Biochemist: The target is a cupin domain-containing protein from Clostridium, possibly just one domain: MSKYFCWAAALLSTKNGIEWHWHTELEFIYIESGTVTLWIGEDQFHLTEGNGIFINTKVLHRLYSPSKALIPNFVFMPSFIAPCDSLIYQKYILPIISYPLPFLIFHINPNGIPET

The starting design is a 90-residue minibinder: MEEEEFEEFEEEEEEEEEEEEDDDEDLQEARAILLKMIIIILKIIVVEKEDDDEEEIEELARELSKLFKEPPRRFFRRRFFFRFRRFRFR

Predicted starting complex, target first:
Amino acid sequence: MSKYFCWAAALLSTKNGIEWHWHTELEFIYIESGTVTLWIGEDQFHLTEGNGIFINTKVLHRLYSPSKALIPNFVFMPSFIAPCDSLIYQKYILPIISYPLPFLIFHINPNGIPET
Amino acid sequence: MEEEEFEEFEEEEEEEEEEEEDDDEDLQEARAILLKMIIIILKIIVVEKEDDDEEEIEELARELSKLFKEPPRRFFRRRFFFRFRRFRFR
């Protein structure tokens, strides 16, 4: 039950990275400070403070920081949100984990002003 | 549960042990925040499939980022000593 969820803040550095792995949990990552190199599948991204990352289940990824980075993150089983036989799960969770979108990278307030 | 880890994991801090059941309110708030984040992901997927609208996707991404900043970090203090699968190592 509650064991299907983890909220933590990882400190990445040149000596401490998160090596290639995948898991059945969903993952959200926010870069609170520093820079992060993300490898995900065959893609590579260089991210900085203010970027957020969503990683779908079963997607290979690796994170590293060339200096230091603080990354709050949520790792959770899809069923942590709601039971697998619930309408919430069927309406909101199942469409995501069965959809072939491996990840999304977000930017917050790229310049503080929306562009419309 | 052994853990891997590691820090307060000694679980001794669970002097808030009396709170492991009381964590339900914290867990429900976490579920609510994560559900909101998940709904935004689904909206982004829909907008992207119907093509388009980079401005709407940016707005949704901005909403998502606010949810990352809104949850109080104390919300997940170590008194939960969550057992993290030990694959995030190194």
């Amino acid at each position: 039950m509650s064991k299907y969820f983890c909220w933590a803040a990882a400190l990445l550095s040149t000596k401490n990275g998160i090596e290639w792995h995948w898991h059945t949990e969903l993952e959200f990552i926010y870069i609170e400070s520093g820079t992060v190199t993300l490898w995900i599948g065959e893609d590579q991204f260089h991210l900085t403070e203010g970027n957020g990352i969503f990683i779908n289940t079963k997607v290979l990824h690796r994170l590293y920081s060339p200096s230091k980075a603080l990354i709050p993150n949520f790792v959770f089983m899809p069923s942590f949100i709601a039971p697998c036989d619930s309408l919430i799960y069927q309406k909101y969770i199942l469409p995501i984990i069965s959809y072939p979108l491996p990840f999304l990278i977000f930017h917050i307030n790229p310049n503080g002003i929306p562009e419309t | 549960m052994e853990e891997e880890e590691f820090e307060e994991f000694e679980e001794e801090e669970e002097e808030e042990e009396e709170e492991e059941e009381d964590d339900d309110e914290d867990l429900q708030e976490a579920r609510a925040i994560l559900l909101k984040m998940i709904i935004i992901i689904l909206k982004i997927i829909v907008v992207e499939k119907e093509d388009d609208d980079e401005e709407e996707i940016e707005e949704l991404a901005r909403e998502l980022s606010k949810l990352f900043k809104e949850p109080p970090r104390r919300f997940f203090r170590r008194r939960f000593f969550f057992r993290f699968r030990r694959f995030r190592f190194r």

Where does it sit?

Structural biologist: Its first helix lies along a hydrophobic surface that includes target F28, F76, F80, I81, Y92 and I96. Its second reaches target W7, Y30, F74 and F106, followed by a tail rich in arginine and phenylalanine. The structures and outcomes are all computed rather than measured, with each binding change reflecting a computational prediction of that variant's interface.

Biochemist: What happens with R31Q, L34F and L35H in the binder's first helix?

Structural biologist: That candidate is expected to be a much weaker binder. Q31 keeps the hydrogen bond to the target F80 backbone, but positions 31 and 34 both lose target I81, and H35 loses target Y92. A bulkier ring at 34 may displace the helix, though the substitutions can't be separated. The starting design stays.

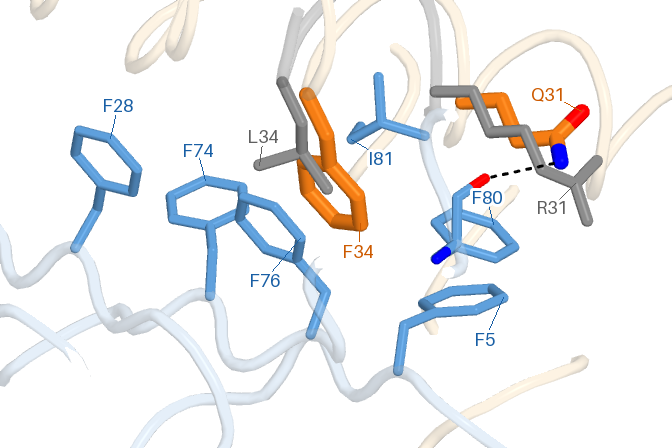
L34F and R31Q near target F76, F80 and I81, with old side chains gray, new ones orange and target residues blue. These views use one predicted model apiece and draw its polar contacts as dashes; the text follows the consensus of the predictions, so the two can differ.

Biochemist: And L27I with I38L, in the same helix?

Structural biologist: It comes out ahead in the prediction and becomes the current lead. Position 27 still touches target F80. L38 keeps target F28, F76 and I96, trading Y92 and I93 for L26 and I81 as the binder shifts. Leucine, branching farther from the backbone, may fit this pocket better, though L27I could contribute.

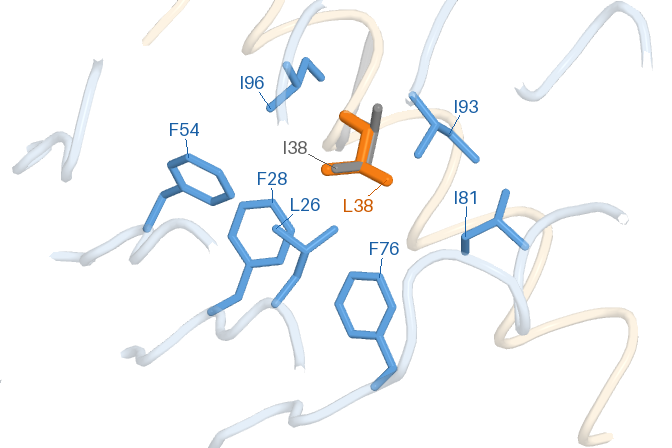
I38L among target L26, F28, F76, I81 and I96.

Biochemist: What about F82E, R86K and F89L in the tail?

Structural biologist: A weaker binder is expected, so none is kept. Position 82 loses target C6, 86 loses target H21, and 89 moves from target L60 to W20. Binder L34 and K49 lose contacts too, so the cost may lie partly in repositioned helices.

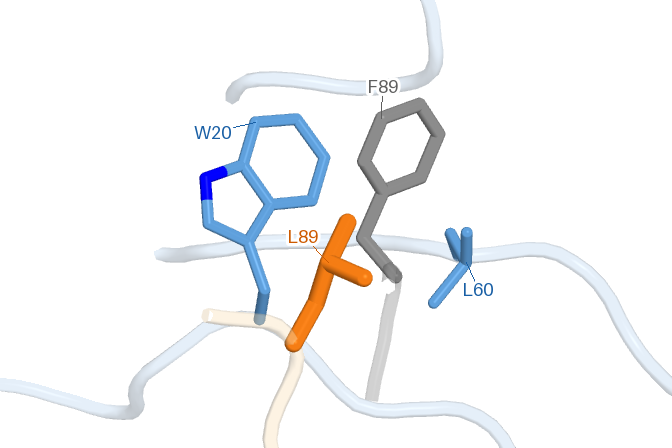
F89L with target W20 and L60.

Biochemist: How do F9Y, in the acidic opening stretch, and F68L and P71L, in the second helix, fare?

Structural biologist: The prediction puts them ahead, and all join the current lead. L68 keeps target Y30 and exchanges F28 and I29 for F74, F106 and I108. L71 retains target F74 but loses W7, while position 9 has no lasting contact either way. Leucine at 68 may seat better, and removing proline may steady the helix.

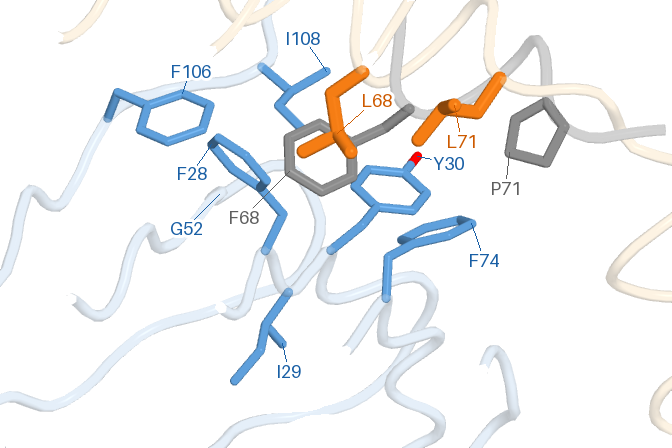
F68L and P71L with target F28, Y30, F74 and F106.

Biochemist: Suppose we take S65A and F75V in the second helix, with R83I in the tail?

Structural biologist: The prediction is about level, so the current lead stands. A65 still meets target F106 and I108 without serine's hydrogen bond to the target H107 backbone. V75 loses target W7, and I83 only grazes target C6. A salt bridge from binder R73 to target E32 may compensate.

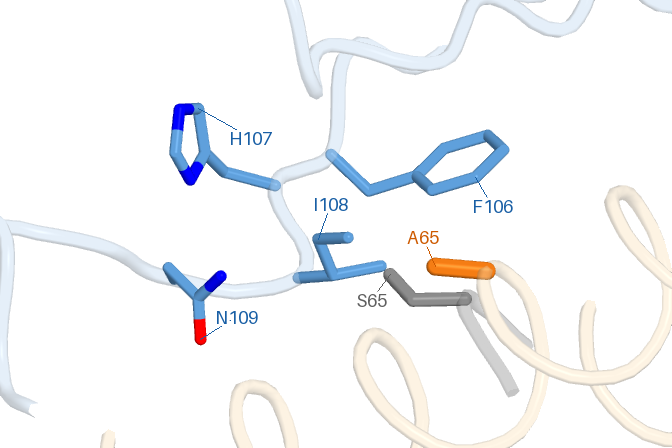
S65A beside target F106, H107 and I108.

Biochemist: What do L34H, L38K and F75L do?

Structural biologist: They fall far behind in the prediction, with no reliable placement of the binder. In the current lead, L34 and L38 both nestle against target F28, F76 and I81, and F75 meets target F5 and W7. Burying a polar ring and a charge among those hydrophobic residues is the likely problem.

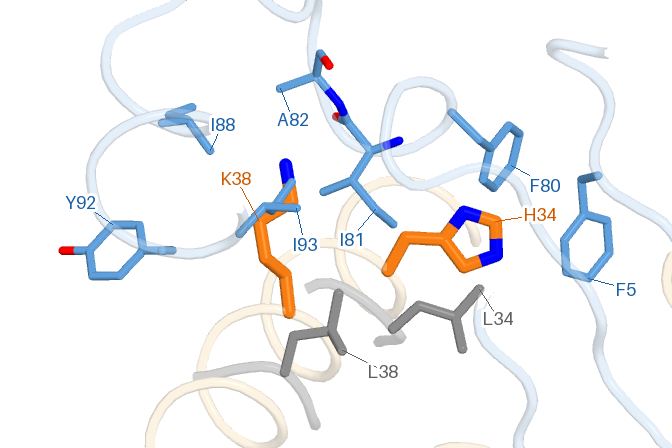
L38K and L34H, overlaid on the earlier pose, near target F5, F80, I81 and I93.

Biochemist: And S65A paired with E5D, near the N-terminus?

Structural biologist: Predicted binding is essentially unchanged, and neither is kept. Position 5 makes no persistent contact in either form. A65 again gives up the bond to target H107 while staying against F106 and I108, suggesting that bond is dispensable.

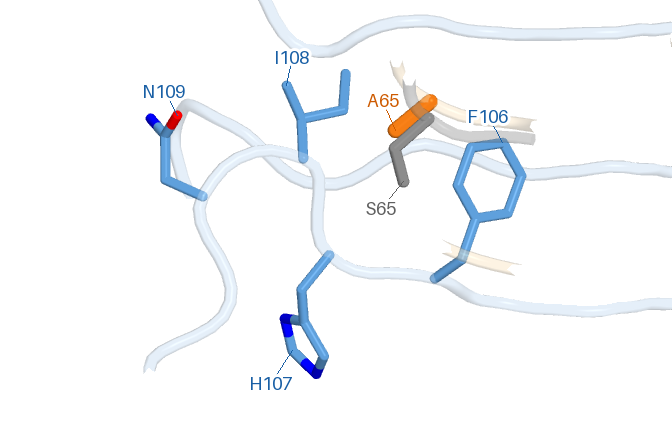
S65A near target F106, H107 and N109.

Biochemist: What of E13N, L35F and P72A?

Structural biologist: This candidate is expected to be a stronger binder and becomes the current lead. F35 adds target Y92 to the I81 and I88 that leucine touched, although binder I39 loses Y92. A72 meets target Y30 and F74, where proline had no stable contact, and position 13 stays unengaged. The larger ring or a more regular second helix could be responsible.

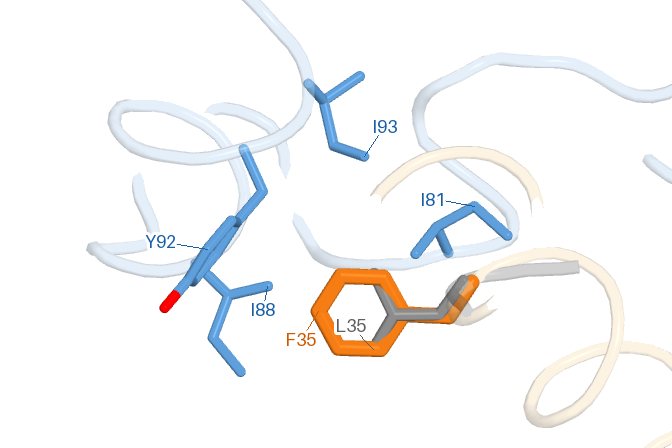
L35F beside target I81, I88 and Y92.

Biochemist: How about L68V and A72I in the second helix?

Structural biologist: They come out roughly even in the prediction and aren't adopted. The shorter V68 loses target F74 and I108, while the larger I72 adds target P72. One may offset the other.

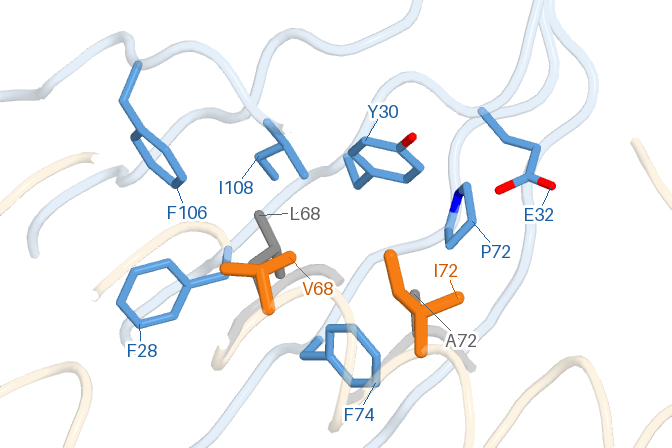
L68V and A72I with target Y30, P72, F74 and F106.

Biochemist: And L42V, in the first helix, with F89R?

Structural biologist: No real change is predicted, so the current lead holds. V42 touches target Y92 and I96 just as leucine did, so a smaller hydrophobic group seems sufficient. Position 89 has no regular partner before or after.

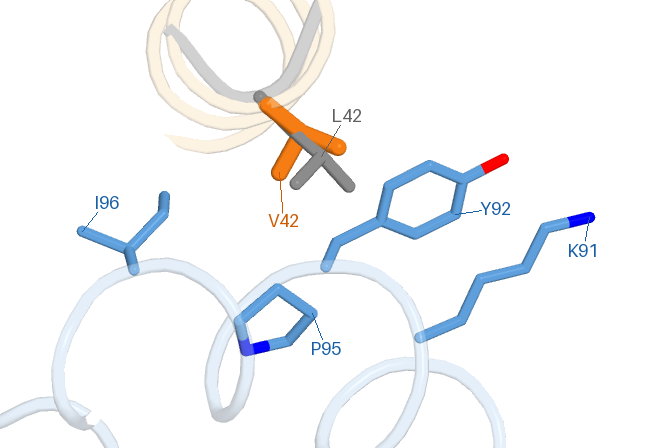
L42V against target Y92 and I96.

Biochemist: What follows from A61D in the second helix and F87Y in the tail?

Structural biologist: Expected binding stays about the same, and both are set aside. Alanine only brushed target F106; D61 rests against it and hydrogen-bonds to the target H107 backbone. Y87 newly reaches target W7, A8 and V75, while binder S65 loses F106. Extra contacts needn't improve the prediction.

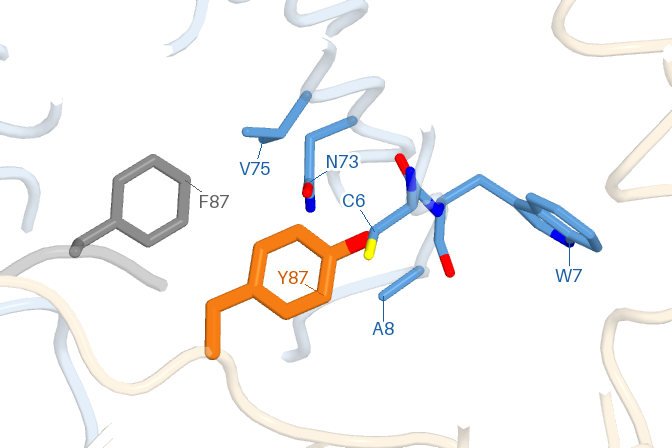
F87Y near target W7, A8 and V75, with the old binder overlaid on the new pose.

Biochemist: And F87Y alongside L38R and F76L?

Structural biologist: A far weaker binder is expected, and the model can't place it with confidence. Binder F76 had lain against target W7, P72 and F74, and F87Y was tolerated before. I suspect R38 most: like lysine, it brings a charge to the pocket of target L26, F28 and I96.

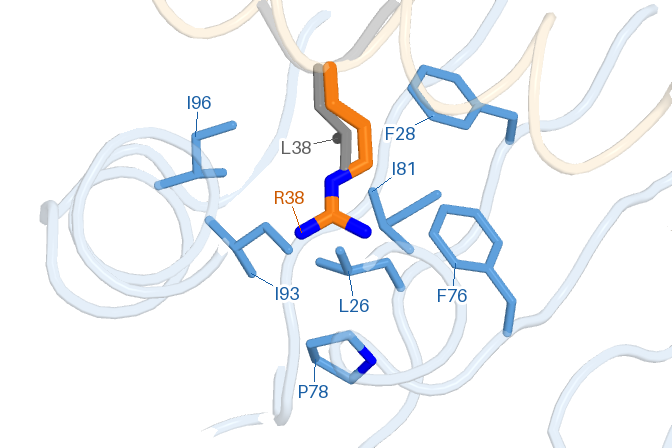
L38R among target L26, F28, F76 and I96.

Biochemist: What about F76M with R86W?

Structural biologist: Neither ahead nor behind in the prediction, so the current lead remains. M76 keeps target A9 and P72 but lets go of W7, A8 and F74, and position 86 stays unengaged. The ring at 76 appears replaceable.

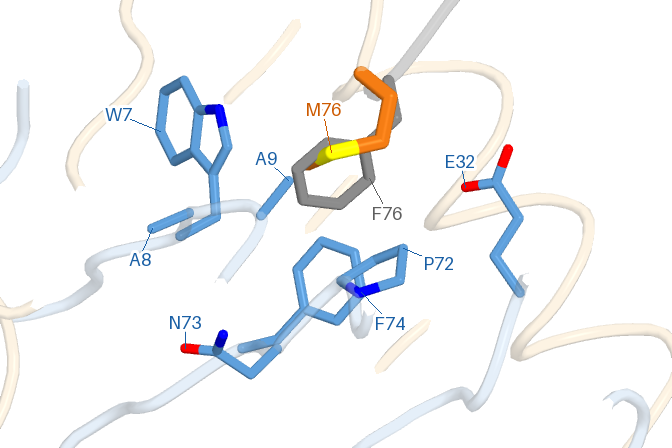
F76M near target W7, A9, P72 and F74.

Biochemist: How does the candidate with L34I, F35Q and R79S do?

Structural biologist: It is predicted to bind about as well, and isn't kept. I34 remains against target F5 and F76, swapping F28 and F80 for I81. Q35 loses target I88 and Y92 but hydrogen-bonds to the I81 backbone, while binder I39 regains Y92, perhaps compensating. In the tail, S79 just skims target W7.

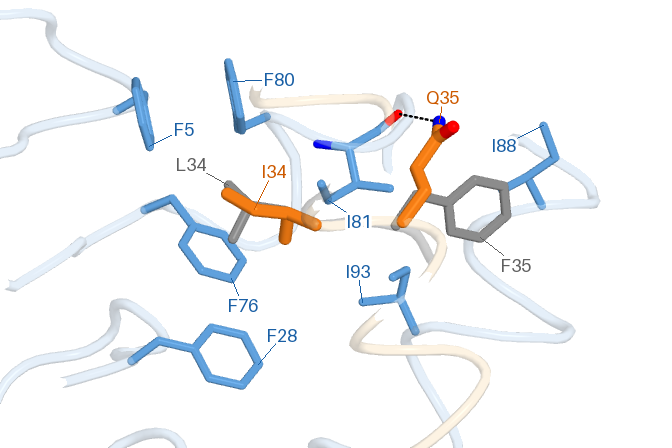
L34I and F35Q with target F5, F76, I81 and I88.

Biochemist: And K69S with F76Y?

Structural biologist: The prediction hardly moves, leaving the current lead in place. Position 69 switches from target I108 to Y30. Y76 keeps target A9 and otherwise turns to E32 and L70, a partly polar setting that may accommodate its hydroxyl.

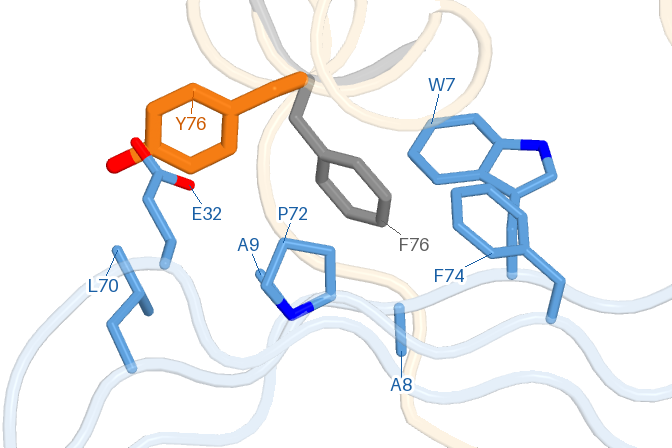
F76Y with target A9, E32 and L70.

Biochemist: What does F76I do, together with R85Q?

Structural biologist: Expected binding is similar, and neither carries forward. Of phenylalanine's partners, I76 retains only target P72, and Q85 loses a faint touch on target A8. Those lost contacts seem to matter little.

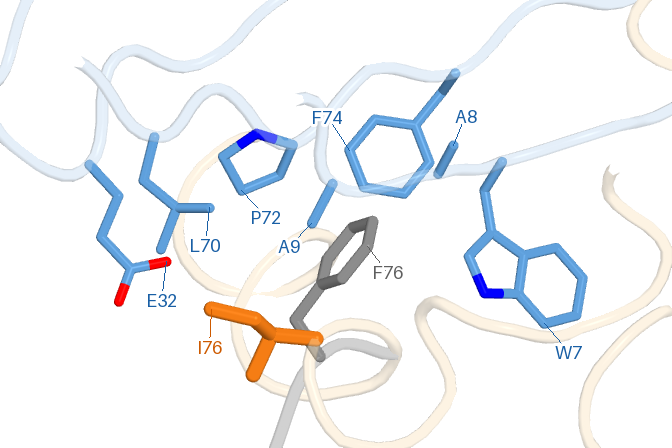
F76I near target W7, P72 and F74.

Biochemist: And F35R with F76V?

Structural biologist: The prediction is comparable, so the current lead stays. V76 also keeps only target P72. R35 loses target I88 and Y92 but bonds to the I81 backbone, and binder I39 picks up Y92. Position 35 can apparently take a charge when its polar end finds a partner.

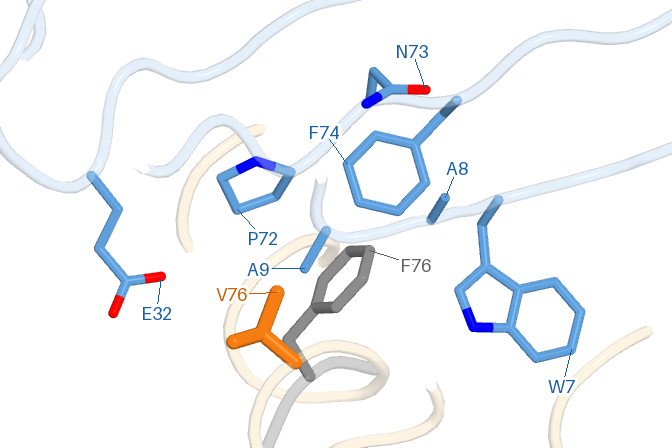
F76V near target A9, P72 and F74.

Biochemist: What about I44W in the first helix, with R79L and F89Y?

Structural biologist: That comes out far behind in the prediction, with the binder sitting differently. I44 scarcely met target L104, whereas W44 presses on L104 and F106. The previously unengaged 79 now meets target W7 and A9, and 89 meets target W20. These gains don't explain the drop, though tryptophan's bulk might force the rearrangement.

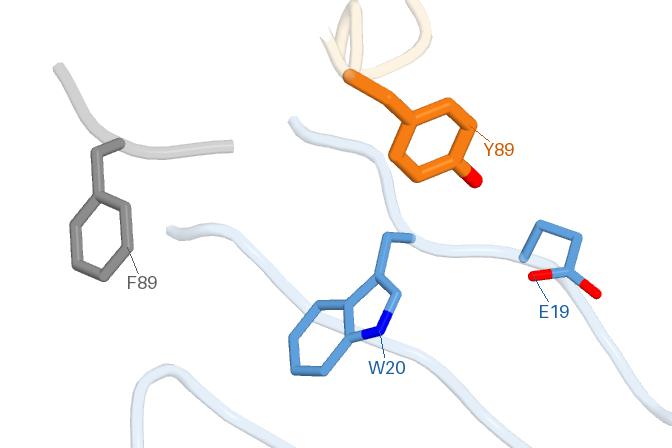
F89Y near target E19 and W20, with the old binder overlaid on the new pose.

Biochemist: Which design is best overall?

Structural biologist: The current lead, carrying F9Y, E13N, L27I, L35F, I38L, F68L, P71L and P72A. It is expected to be a much stronger binder than the start, with a confidently modelled interface: MEEEEFEEYEEENEEEEEEEEDDDEDIQEARAILFKMLIIILKIIVVEKEDDDEEEIEELARELSKLLKELARRFFRRRFFFRFRRFRFR

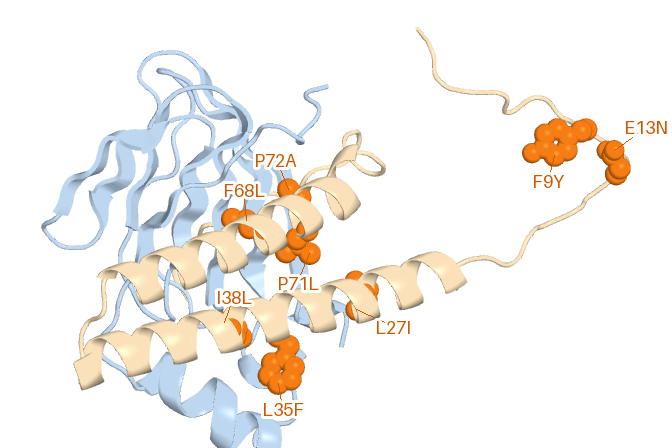
The final complex, target pale blue and binder pale orange, with side chains changed from the start as orange spheres.

Biochemist: So what does this target want from a binder?

Structural biologist: The predictions favor a hydrophobic first-helix face, with leucine at 38, leucine or isoleucine at 34, and I41, I45 and leucine or valine at 42, covering target F28, F76, I81, Y92 and I96. Position 35 accepts phenylalanine, or glutamine or arginine reaching the target backbone.

On the second helix, they favor aliphatic residues at 68, 71 and 72 against target Y30, F74 and F106, with both prolines replaced. Positions 65 and 76 are permissive, and added tail contacts bring no clear predicted gain.

Above all, they argue against a positive charge at 38, and more tentatively against rings at 34 or tryptophan at 44. Since substitutions come in groups, each single-position preference remains an inference.